# Fitting a nanobody to a DUF309 domain-containing protein

The surface covered by this nanobody consisted of helices and neighboring loops on a DUF309 domain-containing protein from a Leptospiraceae bacterium. It mixed charged side chains with exposed leucines and prolines.

Target sequence: MQGGDQSPIPRPSPFELERFARAINAQQFYEAHEILEEAWIALGRPRPSFVQGLVQLAAGLEQLKRNNTFGARTLTQRGLENCSLDPSGLPGPAYRFLQEMKEYAEAGFQGPYPEIRHETSSD

Starting nanobody sequence: QVQLVESGGGLVQAGGSLRLSCAVSGRTSDIVLMGWFRQAPGKEREFVATISRSSDTTLYADSVKGRFTISRDTAKNMVFLQMNSLKIEDTALYYCAVKGVGGRLSATSPSGYAYWGQGTQVTVSS

Predicted starting complex, target first:
């Protein structure tokens, strides 16, 4: 047994991440926020955590949907930072979503909402 | 292009304190984390502490928790490292570094940080 008892930081299940992705892609940003916020709370509110970061990104998109661009910008920046603070790194789909959110914010939140793609399909 | 300038290093007795400063300038819009790393003679560069650019969220190496405090001045794009209860083992060249969103590497990996200062020497004597 590896004796490193820096136990791995608890992570949301693949099921919870899939529910989050489906909600984001359906533009149900409040629901997406609730899904991972509940998971984050159940994990003991770890800080720093990419889970908290994803919760904040979903909250940012909800603020944008409600025409609060200032709130959207603030939450997006915090979400990007929290995802970057998590020492375990990000899974591929979450990393791509993070990059799209960054670009979306830099473009002034113009164009269609970012989506989470689970796998790159065959070209 | 981002430039980082460290200052505040020097010679101090064990148990003493130093405060390091890092001024970050240039194209800073993509920076999300600002951090400190150190390299002792004959060793690899190791993580010390990092802080989010726009909030007070921090992460510390276990070896410095409780003794070192990272902080920032957002308006001036500055990051600081208050080092208390210094030990001989803290002797190193201390680097300031900044990280953007890109890359899959963690906040504790030197490879995840895109821009680096030239370092400031901290020497702790008995």
């Amino acid at each position: 047994m590896q004796g490193g008892d820096q136990s791995p930081i608890p992570r949301p299940s693949p099921f919870e991440l899939e529910r989050f992705a489906r909600a984001i892609n359906a533009q149900q940003f409040y629901e997406a926020h609730e899904i991972l916020e509940e998971a984050w709370i159940a994990l003991g509110r770890p800080r720093p955590s990419f889970v908290q970061g994803l919760v904040q990104l979903a909250a940012g998109l909800e603020q944008l949907k409600r025409n609060n661009t200032f709130g959207a910008r603030t939450l997006t920046q915090r979400g990007l930072e929290n995802c970057s603070l998590d020492p375990s790194g990000l899974p591929g789909p979450a990393y791509r979503f993070l990059q799209e959110m960054k670009e979306y914010a830099e473009a002034g939140f113009q164009g269609p909402y970012p989506e989470i793609r689970h796998e790159t399909s065959s070209d | 292009q981002v430039q980082l300038v460290e200052s505040g290093g020097g010679l101090v007795q064990a148990g003493g304190s130093l405060r390091l400063s890092c001024a970050v300038s240039g194209r800073t819009s993509d920076i999300v984390l600002m951090g400190w790393f150190r390299q002792a003679p004959g060793k690899e560069r190791e993580f010390v502490a990092t802080i989010s650019r726009s909030s007070d969220t921090t992460l510390y190496a276990d070896s410095v928790k409780g003794r070192f405090t990272i902080s920032r001045d957002t308006a001036k794009n500055m990051v600081f490292l208050q080092m208390n209860s210094l030990k001989i083992e803290d002797t190193a060249l201390y680097y300031c570094a900044v990280k953007g969103v890109g890359g899959r590497l963690s906040a504790t990996s030197p490879s995840g940080y895109a821009y680096w200062g030239q370092g400031t020497q901290v020497t702790v004597s008995s």

All structures and binding outcomes here came from computation, not experiment. Numbering ran sequentially along each chain rather than following an antibody scheme.

Initially, the binder's CDR1 loop lay against target E81, S84, L85 and K102. CDR2 met P48, E81 and L85, while CDR3 reached L80, L85, P87, Y95, L98 and K102. Each mutant was built on and compared with the reference, meaning the best design so far, and its substitutions were carried forward only if it became the new reference.

## 1. S54Q

Binder S54, in CDR2, hydrogen-bonded to target E81 through both backbone and side chain. The predicted effect of S54Q was strongly unfavorable for binding. The mutant could not be placed reliably on the target. Glutamine may have carried its polar group too far out to replace the serine hydroxyl, while offering little compensating packing.

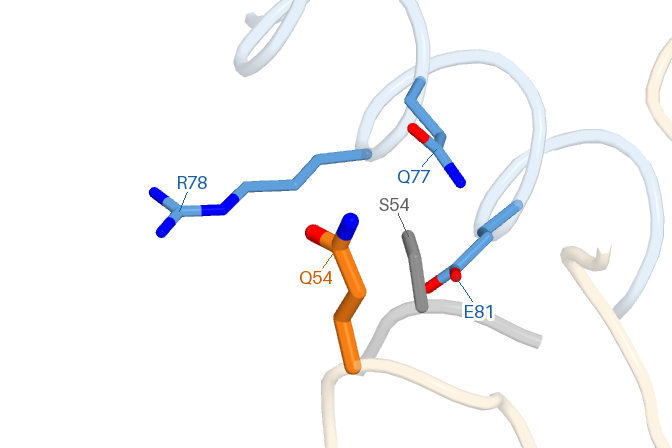
S54Q beside target Q77, R78 and E81, with the old side chain gray, the new one orange and target residues blue. In every panel, a dashed line is a polar contact in that particular model; a bond that most other predictions lack is treated as absent in the text.

## 2. R104N+T108Y

In CDR3, binder R104 rested against target Y95, and binder T108 grazed target P87. When R104N+T108Y was introduced, the modelled complex was weaker, and its geometry was uncertain. Losing arginine's long chain beside the aromatic ring, or crowding the proline with tyrosine, could have been responsible.

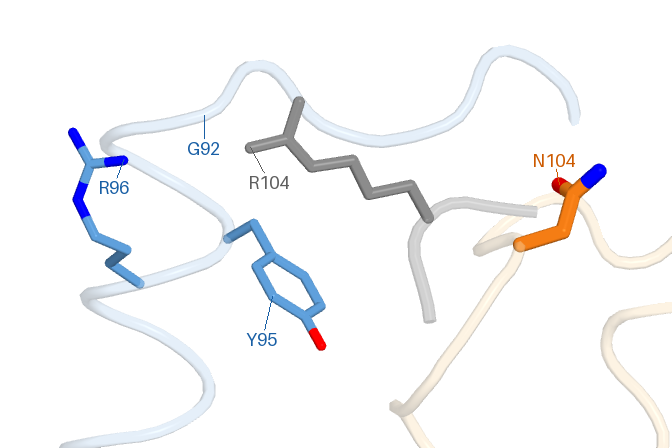
R104N laid onto the earlier design's pose, near target G92, Y95 and R96.

## 3. G103S+L105Y

The backbone of binder G103 hydrogen-bonded to target Y95, while its CDR3 neighbor L105 had no lasting contact. With G103S+L105Y, the binder was predicted to bind more strongly, and it became the reference.

Both new residues only brushed target P87, with serine also skimming Y95. Elsewhere, binder G102 took over the backbone bond to Y95, binder K99 bonded to the backbone of target S84, and binder T57 met target P48. The benefit may therefore have come from the loop resettling, though neither substitution was isolated.

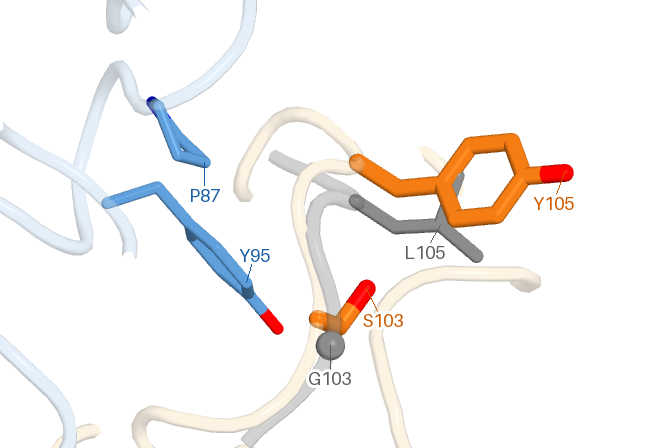
G103S+L105Y with target P87 and Y95.

## 4. D30W+L33M

In CDR1, binder D30 formed a salt bridge with target K102 but also sat near the like-charged E106. Binder L33 leaned on target S84 and L85. D30W+L33M produced what was expected to be a far looser binder than the reference. No dependable pose emerged. Any relief of charge repulsion was perhaps outweighed by losing the salt bridge or leucine's branched fit.

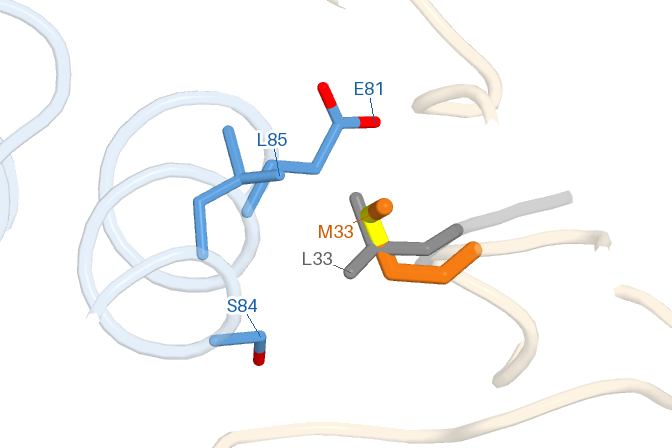
L33M with target E81, S84 and L85.

## 5. T50N+K99L

Binder T50, in CDR2, made no persistent contact, whereas K99, in CDR3, bonded to the backbone of target S84. Against the reference, T50N+K99L ranked far lower for predicted binding, with no trustworthy placement. Leucine could not donate lysine's hydrogen bond, but disturbed support for the binder's own loops was also plausible.

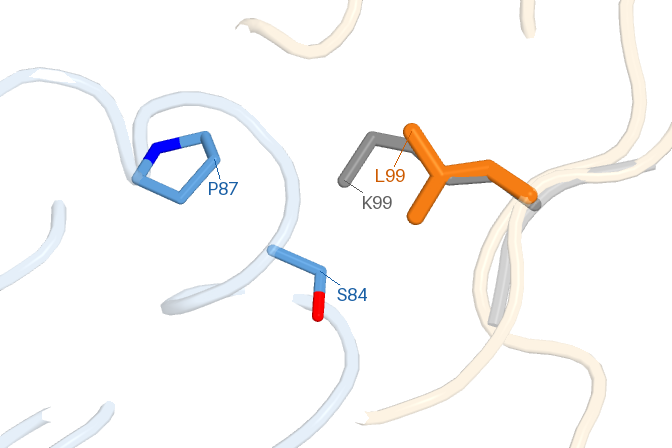
K99L laid onto the earlier design's pose, near target S84 and P87.

## 6. S54W+S106G

Binder S54 still hydrogen-bonded to target E81, and S106, in CDR3, lightly touched target L85 and P87. S54W+S106G gave a far better predicted binder, which became the reference.

The tryptophan spread across target Q77, L80 and E81, while the glycine skirted the target loop from D86 to G89. Binder R104 and A107 gained backbone-to-backbone bonds with target L90 and D86, respectively, and binder S52 bonded to E81. Binder V32, T57 and K99 lost their respective interactions with E81, P48 and S84. The broad ring probably suited the helix surface, and glycine may have let CDR3 align with the target backbone.

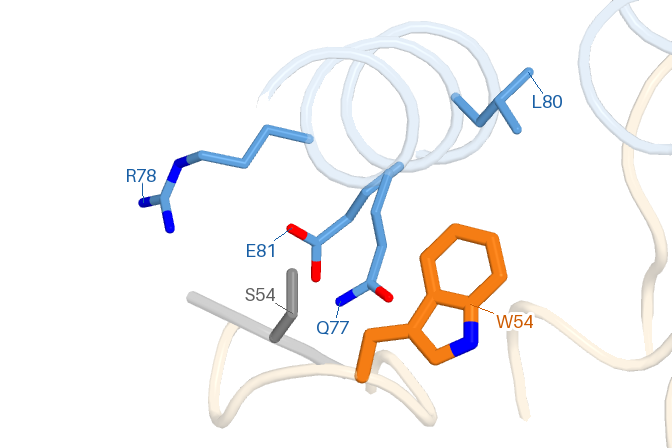
S54W with target Q77, R78, L80 and E81.

## 7. Y105A

Binder Y105 now made only glancing contact with target G89. The computed effect of Y105A was roughly neutral for binding, so tyrosine stayed. Alanine made the same faint contact, suggesting that the ring contributed little in this pose.

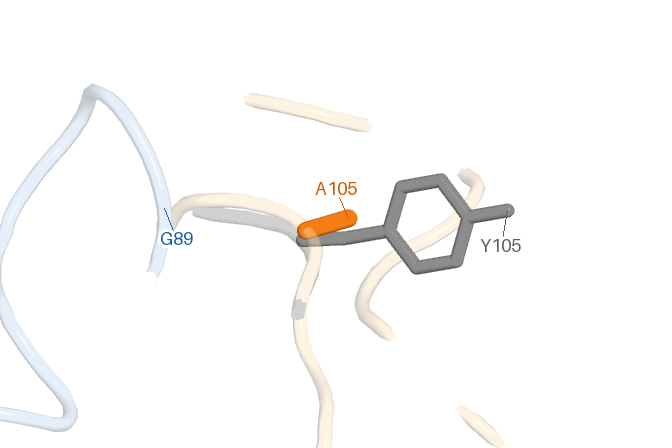
Y105A with target G89.

## 8. S55N+T57I

In CDR2, binder S55 hydrogen-bonded to target E81, and binder T57 lay against target L85. When S55N+T57I was introduced, the predicted complex was tighter, and this mutant became the reference.

Asparagine packed against E81 and bonded to it through backbone and side chain, while isoleucine kept the L85 contact. Binder V32 regained its packing on E81 and W54 added a backbone bond to it, although D30 lost packing on target K102. Fuller enclosure of the glutamate probably helped, as might a more hydrophobic partner for the leucine.

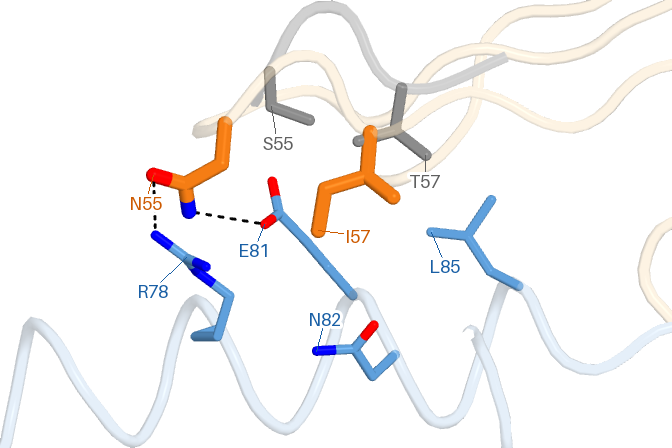
S55N+T57I with target R78, E81, N82 and L85.

## 9. T50E+T108L

Binder T50 just reached target L85, and binder T108 sat against target P87. With T50E+T108L, the binder was predicted to bind far more weakly than the reference. Its position was unresolved. A charge beside hydrophobic L85 may have been costly, or the larger residue at 108 may have crowded P87.

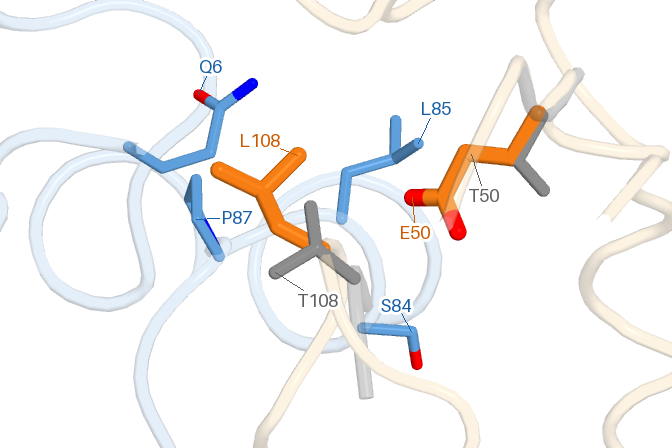
T50E+T108L laid onto the earlier design's pose, near target Q6, S84, L85 and P87.

## 10. K99R

Binder K99 by now only grazed target S84. K99R yielded a tighter binder in the prediction and became the reference. Arginine itself held no steady contact, but binder L59 gained packing on target L85, and the backbone of framework Y60 bonded to target Q6. The effect appeared indirect, and the contacts did not explain how it arose.

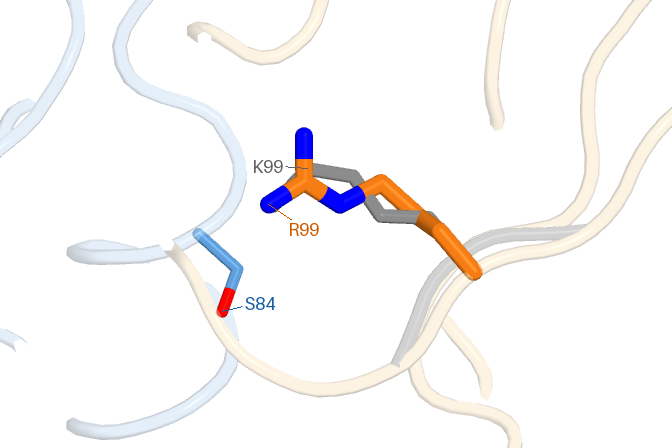
K99R with target S84.

## 11. S52G+W54I

Binder S52 and W54 both packed against and hydrogen-bonded to target E81, with the tryptophan also covering Q77 and L80. Benchmarked against the reference, S52G+W54I ranked far lower for computed binding.

Glycine scarcely reached E81. Isoleucine kept the Q77 contact and the backbone bond but no longer packed on L80 or E81, and binder Y60 lost its bond to target Q6. Removing both hydroxyl and ring probably loosened the hold on this helix.

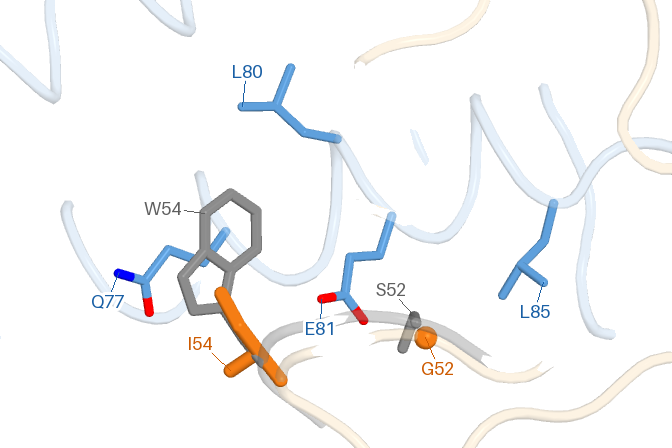
S52G+W54I with target Q77, L80, E81 and L85.

## 12. W54S

W54S restored the original serine where the binder's ring covered target Q77, L80 and E81. The mutant was expected to be a poorer binder than the reference.

Serine retained the Q77 contact and backbone bond and added a side-chain bond to E81, but gave up packing on L80 and E81. Binder R53 also lost its backbone bond to E81, and L59 shifted from target L85 to P87. This lone reversion suggested that tryptophan's coverage was worth more than serine's hydrogen bond.

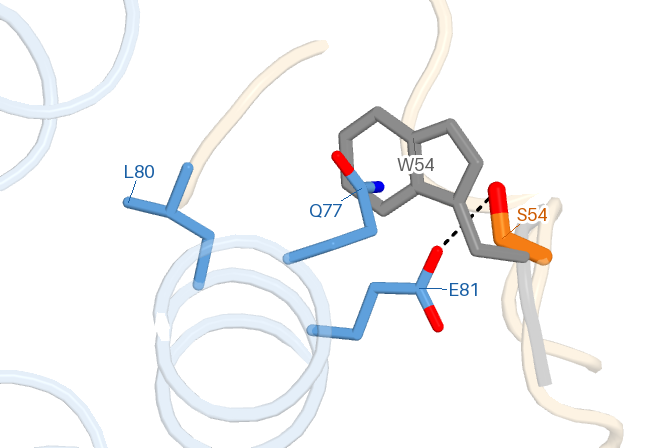
W54S with target Q77, L80 and E81.

## 13. A107K

Binder A107 nestled against target L85 and paired its backbone with that of D86. The predicted effect of A107K was strongly unfavorable for binding, and no credible pose was found. A long, charged side chain probably could not fit where a methyl group had allowed the backbones to meet.

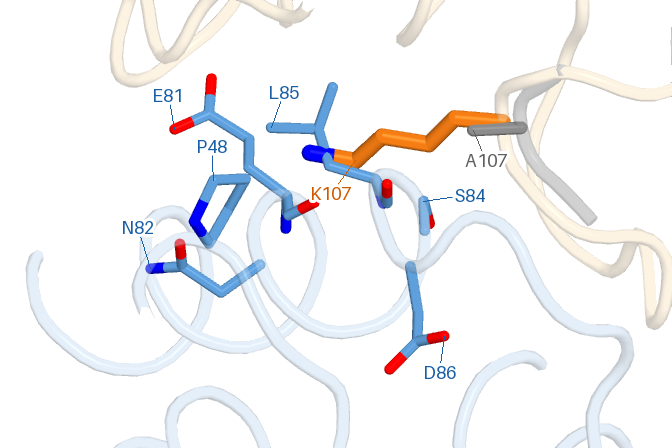
A107K laid onto the earlier design's pose, near target P48, E81, N82, S84, L85 and D86.

## 14. S52P+T58H

Binder S52 hydrogen-bonded to target E81, while T58, also in CDR2, brushed target P48. When S52P+T58H was introduced, the modelled complex was far weaker and had no reliable arrangement. Proline removed the hydroxyl and may have distorted CDR2, although histidine's share could not be separated.

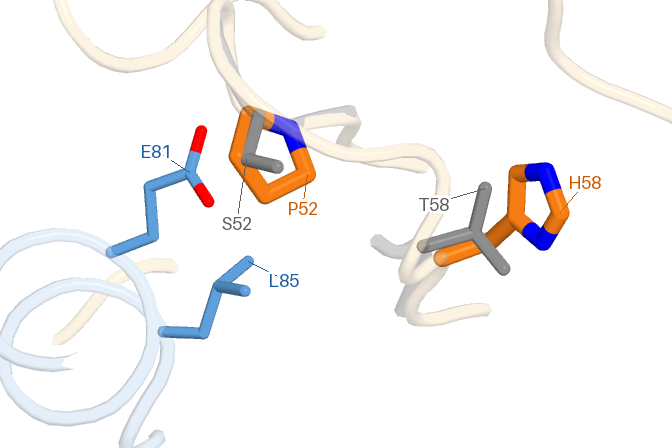
S52P+T58H laid onto the earlier design's pose, near target E81 and L85.

## 15. N55S

Binder N55 engaged target E81 through packing and hydrogen bonds. With N55S, the binder was predicted to bind far more weakly than the reference. Serine kept the hydrogen bonding but not the packing. E81 also lost its contact with binder V32 and its bonds to the backbones of R53 and W54. Asparagine thus seemed to organize its neighbors around the glutamate.

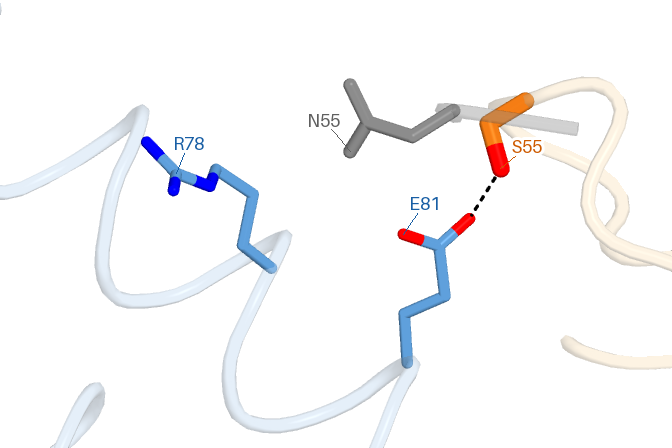
N55S with target R78 and E81.

## 16. W54H+S103L

Binder W54 covered target Q77, L80 and E81, and binder S103 shared a backbone-to-backbone bond with target L90. W54H+S103L produced a far looser predicted binder than the reference.

Both positions kept their backbone bonds, and leucine added contact with target Y95. Histidine, however, packed only on Q77, and binder L59 left target L85. The smaller ring plausibly contributed to the loss, but a cost from leucine remained possible.

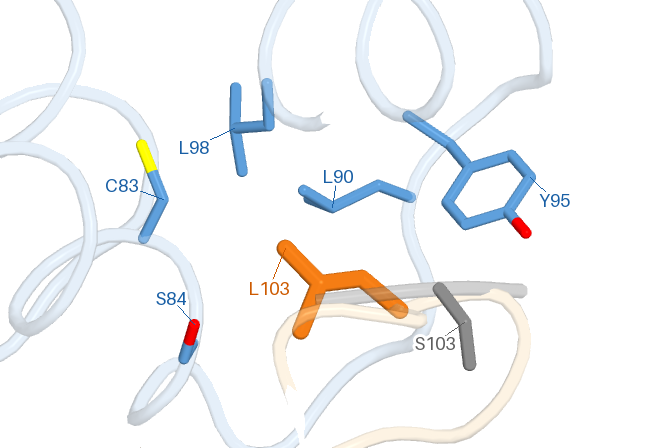
S103L with target C83, S84, L90, Y95 and L98.

## 17. R104I+A107N

Binder R104 skimmed target G89, L90 and Y95, while binder A107 held target L85 and D86. Against the reference, R104I+A107N ranked far lower for predicted binding and could not be positioned with confidence. Crowding at 107 would agree with the A107K result, though isoleucine may also have altered the loop.

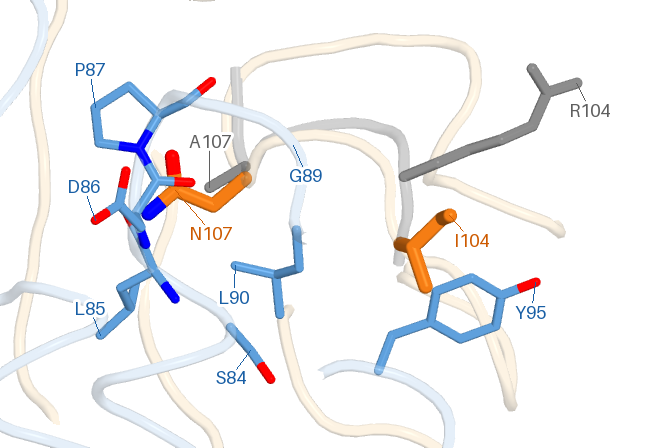
R104I+A107N laid onto the earlier design's pose, near target S84 to P87, G89, L90 and Y95.

## What the target wanted from a binder

The best design was mutant 10, carrying S54W+S55N+T57I+K99R+G103S+L105Y+S106G. It was predicted to bind far better than the starting nanobody, with a confidently modelled interface.

Final sequence: QVQLVESGGGLVQAGGSLRLSCAVSGRTSDIVLMGWFRQAPGKEREFVATISRWNDITLYADSVKGRFTISRDTAKNMVFLQMNSLKIEDTALYYCAVRGVGSRYGATSPSGYAYWGQGTQVTVSS

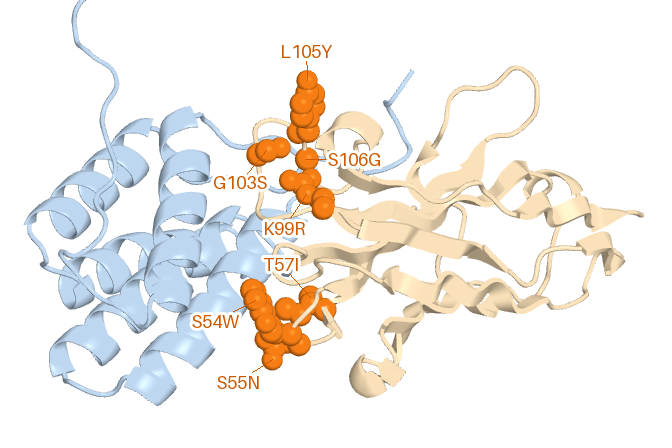
The whole final complex, with the target pale blue, the binder pale orange and side chains differing from the start as orange spheres.

The predictions favored surrounding target E81 with hydrogen bonds from binder residues 52 to 55: serine at 52, a broad tryptophan at 54 that also covered target Q77 and L80, and asparagine at 55. Single reversions supported the last two directly. Target L85 was met by nonpolar side chains at binder positions 33, 57, 59 and 107.

In CDR3, the favored design paired the backbones of S103 and A107 with target L90 and D86, with small residues at 106 and 107. Arginine at 99 apparently helped indirectly, and 105 accepted either tyrosine or alanine. Binder V101 packed against target L98, Q99 and K102, and binder D30 formed a salt bridge with that lysine.

The predictions argued against shrinking binder residues 54 or 55, or enlarging 107. Less certainly, because those substitutions came in pairs, they discouraged replacing D30, L33, T50, S52 or T108.